Fitting a minibinder to a bacterial phosphopantetheine-binding protein

The binder covers a largely helical surface of a bacterial phosphopantetheine-binding protein, where hydrophobic side chains lie among polar glutamines and a histidine. All structures here are computed, so every effect on binding is a prediction rather than a measurement.

The target sequence is: PRTPVEEILTQVWEQVLGIERVGIHDNFFELGGDSLLSIQVIAKAHQAGVQLTPKQMFQHQTIADLATVADTTGAIQAEQGLVVGSLAVRGIEDCLF

The starting binder, 82 residues long, is: SNPLYEVVDWWLERVRGAEDPREEAEEVVEFFIDLLEMLPRYVSRREVREVRRRLERGVREGDYRRVMMIMYKRVAKIVANQ

Predicted complex (target, then binder):
């Protein structure tokens, strides 16, 4: 994993899929993922501060791709606490994560 | 703790804390409908359309308690049939 989001998603996929080492270029559905397991990924990612949608899960089937579109409230808060406190609310579209 | 309930809980809390609850509620409805479309064994396409209409009405009317109730009732039905 190259980023905190990729680290989180790697751990989540490993937990949900029951696999010890998931590569960031591995395809979720080729590893044995399905619709129900995708819901578990969404739930666990949300618990770790990474917001995922069902649409994102099917459109971005590797961790590397998914991390580029996932919305975060966690470690790197580019759209919230890191960027600018009160002004972050008005400039949320300028935070492209 | 069922993943469906956790996901729905997480999204509904966003509406409660939102500066623009209507915009957040619209996003939550789209998320929920996408979630139901992932589960065709549990929710037919006709049922998804019916749920969408009811949720959209609730958002339009600003009745977020009703939106929440509709979502939780549907989740409960799905969980009971797993």
């Amino acid at each position: 994993p190259r980023t905190p989001v990729e680290e989180i998603l790697t751990q989540v996929w490993e937990q949900v899929l029951g696999i010890e080492r998931v590569g960031i270029h591995d395809n979720f559905f080729e590893l044995g993922g399905d619709s129900l397991l995708s819901i578990q990924v969404i739930a666990k990612a949300h618990q770790a501060g990474v917001q995922l949608t069902p649409k994102q899960m099917f459109q971005h089937q590797t961790i590397a791709d998914l991390a580029t579109v996932a919305d975060t409230t966690g470690a790197i808060q580019a759209e919230q606490g890191l960027v600018v406190g009160s002004l972050a609310v008005r400039g949320i579209e300028d935070c492209l994560f | 703790s069922n993943p469906l309930y956790e996901v729905v809980d997480w999204w509904l809390e966003r509406v409660r804390g939102a500066e623009d609850p209507r915009e957040e509620a619209e996003e939550v409805v789209e998320f929920f409908i996408d979630l139901l479309e992932m589960l065709p064994r549990y929710v037919s396409r006709r049922e998804v359309r019916e749920v969408r209409r009811r949720l959209e009405r609730g958002v339009r009317e600003g009745d977020y308690r009703r939106v929440m109730m509709i979502m939780y009732k549907r989740v409960a039905k799905i969980v009971a049939n797993q």

At the outset, the binder's first helix lays P3, L4 and V7 against the target's I39, Q40, I42 and A43, while its E6 and W10 form hydrogen bonds to the target's Q47 and H46. The second helix covers the area around the target's P54. Each design below makes one or two swaps in the working design, meaning the best one so far.

1. What does D9N do in the first helix, where the binder's aspartate has no steady contact with the target? The swap is predicted to be advantageous, and it enters the working design. N9 finds no steady partner either, but the binder shifts: its W11 moves from the target's T53 to P54, while its F31 and L35 leave the target's P54 and I39, respectively. Removing a negative charge may help, though the contacts do not explain the gain.

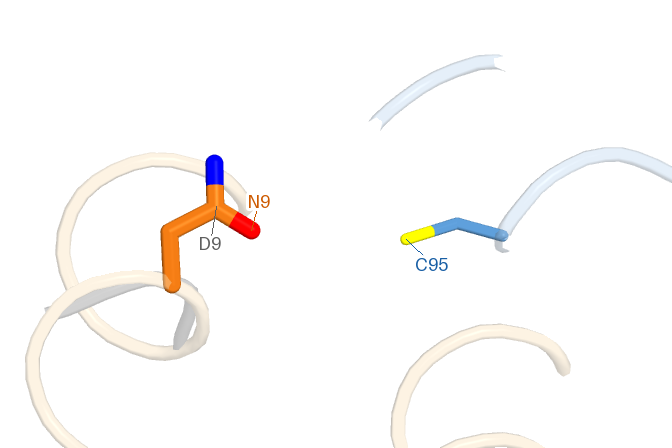
D9N near the target's C95, with the old binder laid onto the new pose, the old side chain gray, the new one orange and the target blue. These views use one predicted model apiece and draw its polar contacts as dashes; only those that persist from model to model count as bonds in the text.

2. How does Y72F fare in the fourth helix, where the tyrosine rests against the target's C95? It is predicted to be damaging, so Y72 stays. The variant has no reliable placement on the target. Phenylalanine keeps the ring and lacks only the hydroxyl, which suggests that the polar tip is useful, although no hydrogen bond to the target accounts for it.

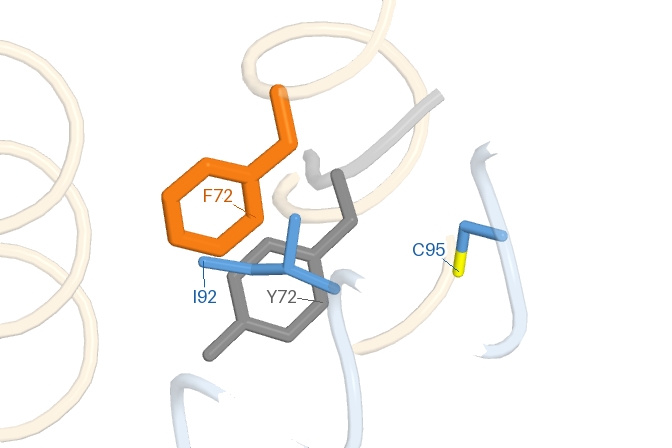
Y72F beside the target's I92 and C95.

3. What happens when E6R reverses the charge of a first-helix glutamate that hydrogen bonds to the target's Q47? The change is predicted to be severely damaging and is dropped. No dependable complex emerges. Glutamate can accept a hydrogen bond from the glutamine amide, whereas arginine is a longer donor, and its positive charge may also sit badly near the target's K44.

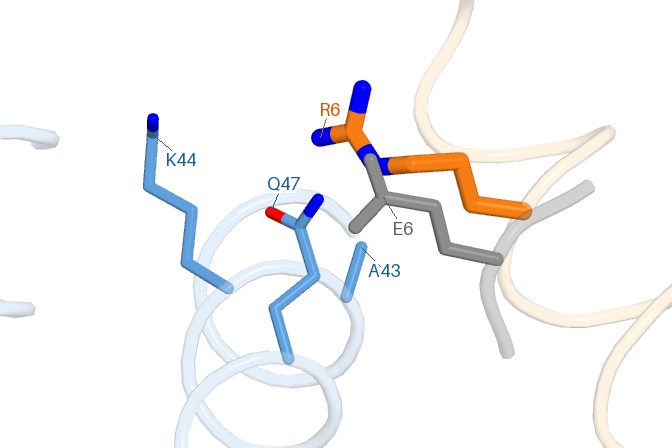
E6R with the target's A43, K44 and Q47.

4. What comes of pairing L4M, at a first-helix leucine touching the target's I39, with D34W, at a second-helix aspartate touching the target's P54? Together they are predicted to be very damaging, and neither is kept. The binder's position becomes uncertain. Flexible methionine may fit less snugly than leucine, or tryptophan may crowd the proline, but the effects cannot be separated.

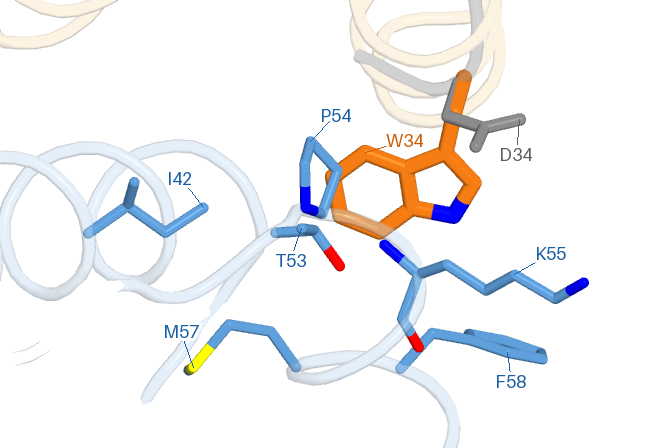
D34W laid onto the earlier design's pose, near the target's T53, P54, K55 and F58.

5. How does the start of the first helix respond to P3M, which replaces a proline lying against the target's I39 and Q40? This swap is predicted to be strongly damaging, and the proline remains. The modelled binder has no clear resting place. Proline is compact and often suits the first turn of a helix, so a long, mobile methionine may sacrifice both fit and rigidity.

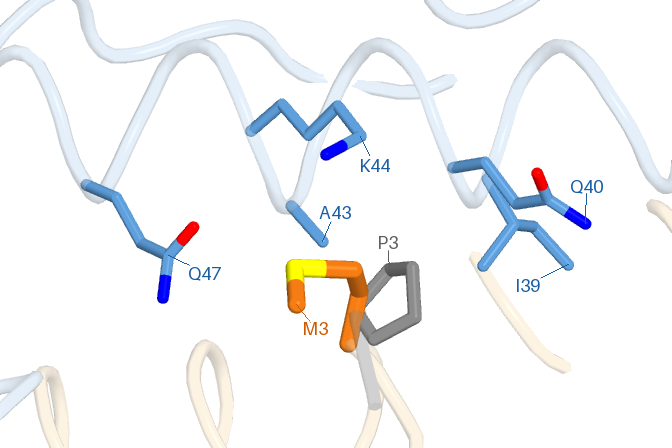
P3M near the target's I39, Q40 and A43.

6. What if Y5M, at a first-helix tyrosine with no steady target contact, accompanies D34L, at the aspartate beside the target's P54? The pair is predicted to be highly damaging and is set aside. There is no trustworthy pose to inspect. Both designs that make binder position 34 hydrophobic fare badly, hinting at a preference for aspartate, but each carries another swap that could be responsible.

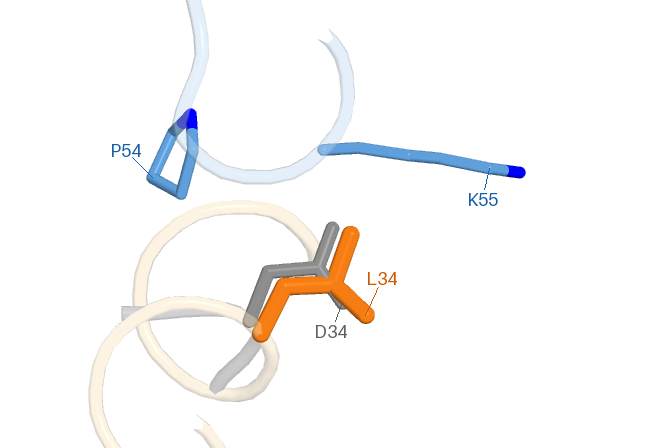
D34L laid onto the earlier design's pose, beside the target's P54 and K55.

7. What follows from F31D, which replaces a second-helix ring touching the target's T53 with a small acid? It is predicted to be strongly advantageous, and D31 joins N9 in the working design. The aspartate still touches T53, while the binder's W10 loses a contact with the target's Q51. A small polar side chain may suit the threonine better, and the target's K55 could offer a favorable charge nearby, but no new hydrogen bond or salt bridge appears to explain so large a gain.

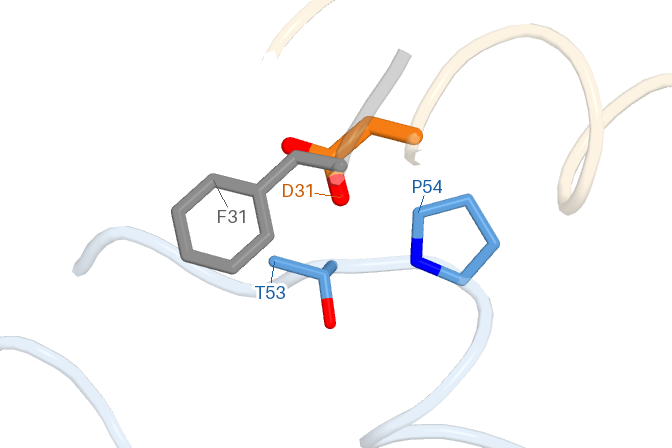
F31D next to the target's T53 and P54.

8. Does V51T matter in the third helix, where the valine makes no lasting contact with the target? The swap is predicted to be tolerated, with essentially no change, and the working design keeps V51. Threonine also stays clear of the target. Its similar branched shape and its distance from the interface probably explain the indifference.

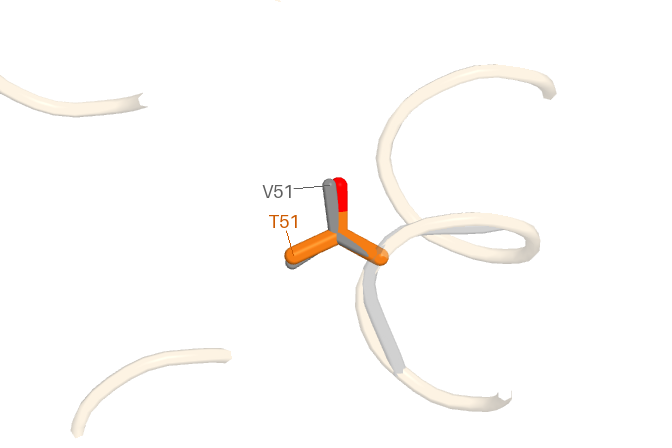
V51T with the old binder laid onto the new pose and no target residue close enough to draw.

9. What is the effect of V7R, at a first-helix valine nestled against the target's I42 and A43? It is predicted to be severely damaging, so valine is retained. The variant settles into no convincing arrangement with the target. A small hydrophobic side chain matches this spot, which probably offers neither room for arginine nor a partner for its charge.

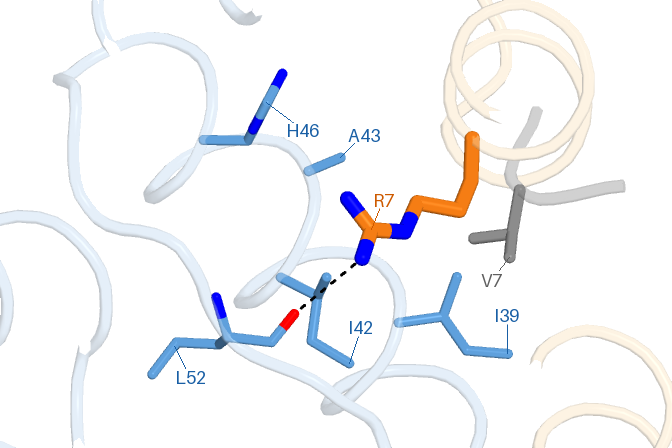
V7R among the target's I39, I42, A43, H46 and L52.

10. How does R16W play out farther along the first helix, where the arginine now touches the target's C95 and L96? Tryptophan is predicted to be tolerated, leaving things about level, and is not adopted. It makes no steady target contact, the binder shifts, and its M68 loses touch with the target's I92. The arginine's contacts therefore seem dispensable.

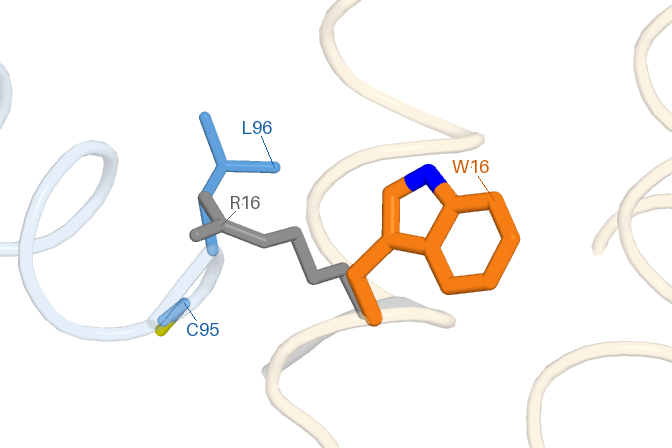
R16W near the target's C95 and L96, with the old binder laid onto the new pose.

11. What do W10Y and M68F do together? The first-helix tryptophan lies against the target's A43, H46 and Q47, and the fourth-helix methionine against its I92 and F97. The combination is predicted to be advantageous, and both swaps are carried forward. Y10 keeps the H46 contact and both touches and hydrogen bonds to the target's Q51, while F68 retains only F97. As the binder shifts, its L12 and Y72 reach the target's L96 and A88, and its W11 leaves the target's P54. The new hydrogen bond or the pairing of aromatic rings could be helping, but neither swap is tested alone.

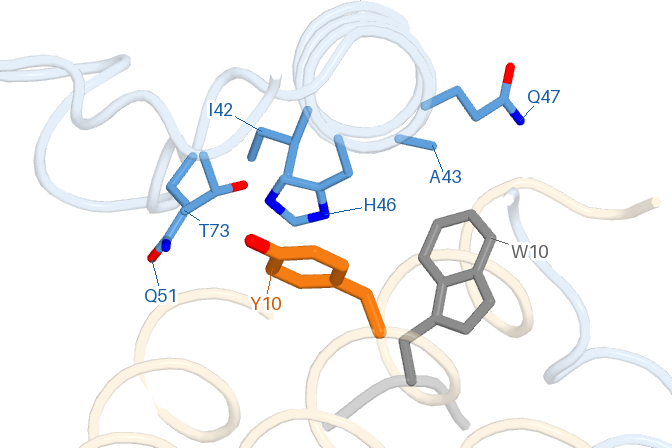
W10Y with the target's A43, H46, Q47 and Q51.

12. Where do V7I and M38S lead? The binder's V7 touches the target's I42 and A43, while its second-helix M38 spans the target's S35, I39, P54 and F58 and makes a backbone hydrogen bond to S35. This design is predicted to be very damaging and is discarded. Its binding geometry is unresolved. Serine is probably too short to cover the methionine's hydrophobic patch, although the larger isoleucine could also crowd position 7.

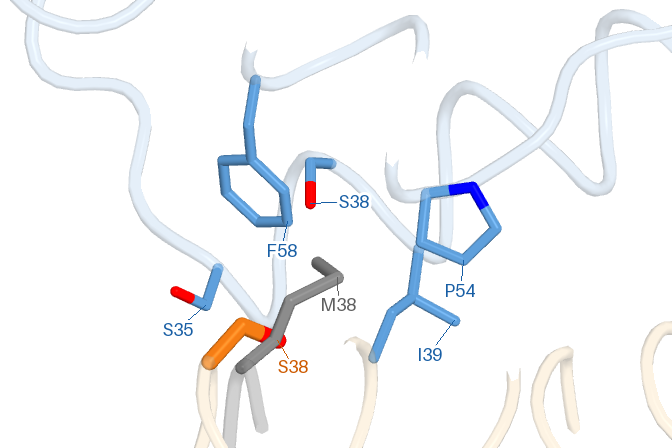
M38S among the target's S35, S38, I39, P54 and F58.

13. What does R65E change in the fourth helix, where the arginine leans on the target's L96 and F97 and hydrogen bonds to the F97 backbone? The charge reversal is predicted to be strongly damaging, and R65 stays. Glutamate holds no steady contact, and in the shifted pose the binder's N9, L12 and M38 lose the target's V84, L96 and I39, respectively. It likely lacks the reach and the hydrogen bond donors needed to hold this end of the target chain.

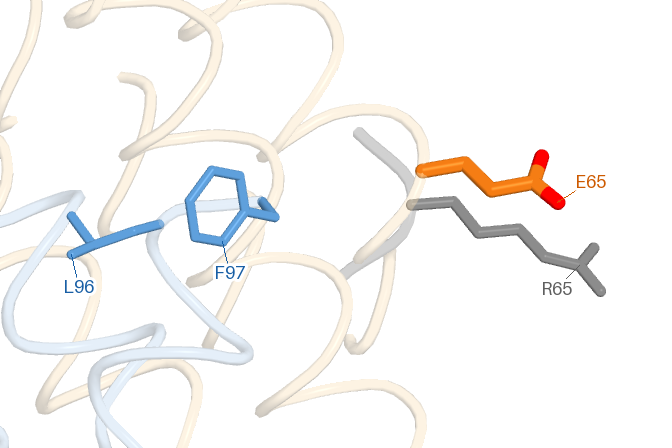
R65E beside the target's L96 and F97.

14. And R65Y, which puts an uncharged ring in place of the same arginine against the target's L96 and F97? This is also predicted to be highly damaging, leaving the working design unchanged. No well-defined complex results. Since a neutral replacement suffers too, negative charge alone is unlikely to be the problem at this position. Arginine's combination of length, flexibility and a positive tip seems to matter.

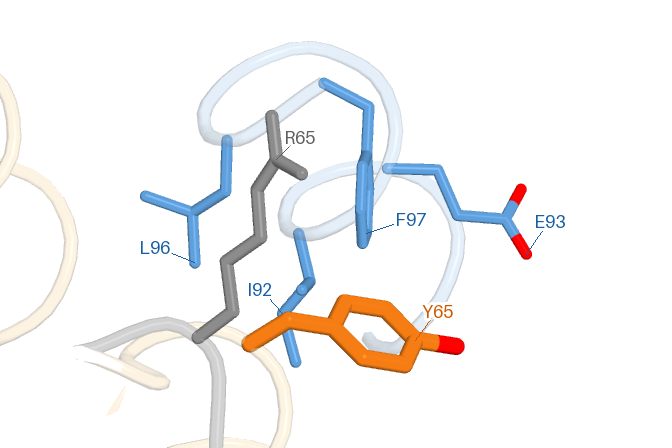
R65Y with the target's I92, E93, L96 and F97.

15. How does the binder take N9E with D31I, when its N9 now touches the target's V84 and its D31 the target's T53? The two swaps are predicted to be severely damaging together, and both are left behind. The binder cannot be placed with confidence. This design restores an acid at position 9 and a hydrophobic residue at 31, reversing the chemistry of two earlier gains, so either could be at fault.

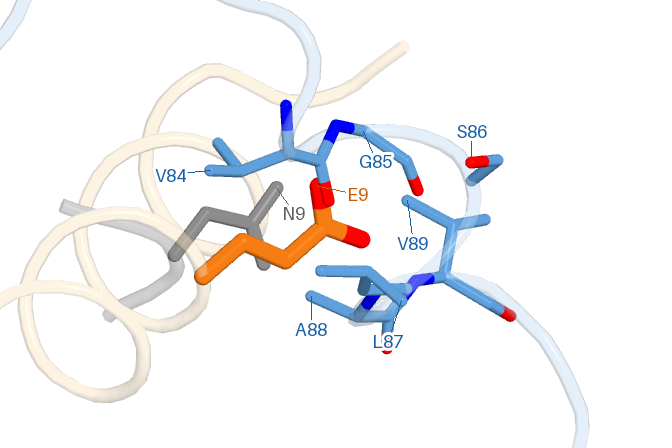
N9E laid onto the earlier design's pose, near the target's V84 through V89.

16. What about R14Q, at a first-helix arginine that only grazes the target's Q51? Glutamine is predicted to be advantageous and becomes part of the working design. It brushes Q51 just as lightly. A shorter, neutral side chain may be easier to accommodate at this edge, but the contacts give no clear reason.

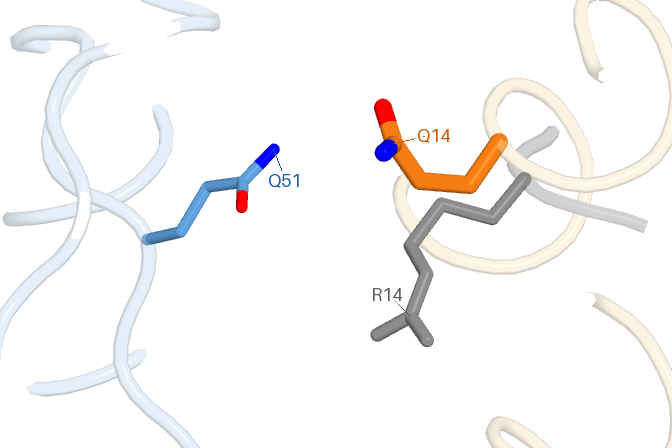
R14Q beside the target's Q51.

The best design overall carries D9N, W10Y, R14Q, F31D and M68F. It is predicted to be far better than the start, and its interface is modelled with confidence.

Its sequence is: SNPLYEVVNYWLEQVRGAEDPREEAEEVVEDFIDLLEMLPRYVSRREVREVRRRLERGVREGDYRRVFMIMYKRVAKIVANQ

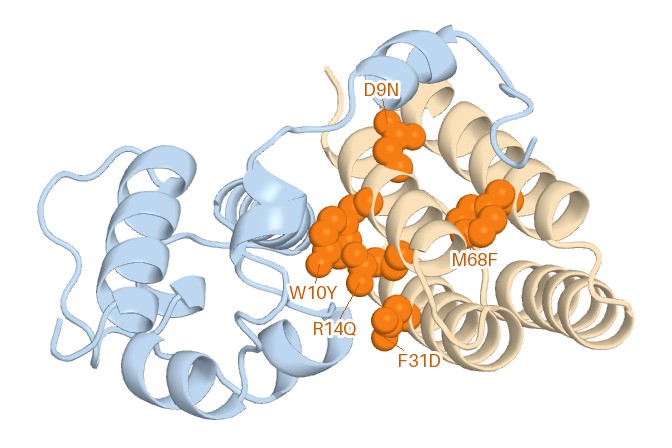
The final complex, with the target pale blue, the binder pale orange and the side chains that differ from the start as orange spheres.

For this target, the predictions favor a close hydrophobic fit at the center. The binder's P3, L4, V7, L35, M38 and L39 cover the target's I39, I42, A43, P54 and F58. Single swaps support keeping compact side chains at positions 3 and 7, while the case for L4, D34 and the long methionine at 38 rests on paired swaps.

Around that center, they favor polar binder residues: glutamate at 6 for the target's Q47, aspartate at 31 beside its T53, and neutral amides at 9 and 14. Tyrosine at 10, reaching the target's Q51, is favored in combination with phenylalanine at 68. On the fourth helix, the preferred residues are arginine at 65, against the target's L96 and F97, and tyrosine at 72, which ends up against its I92.

The changes to avoid, according to the predictions, are arginine at binder position 6 or 7, methionine at 3, glutamate or tyrosine at 65 and loss of the hydroxyl at 72. Acids at 9 and hydrophobic side chains at 31 also look unfavorable, as, more tentatively, do hydrophobic side chains at 34.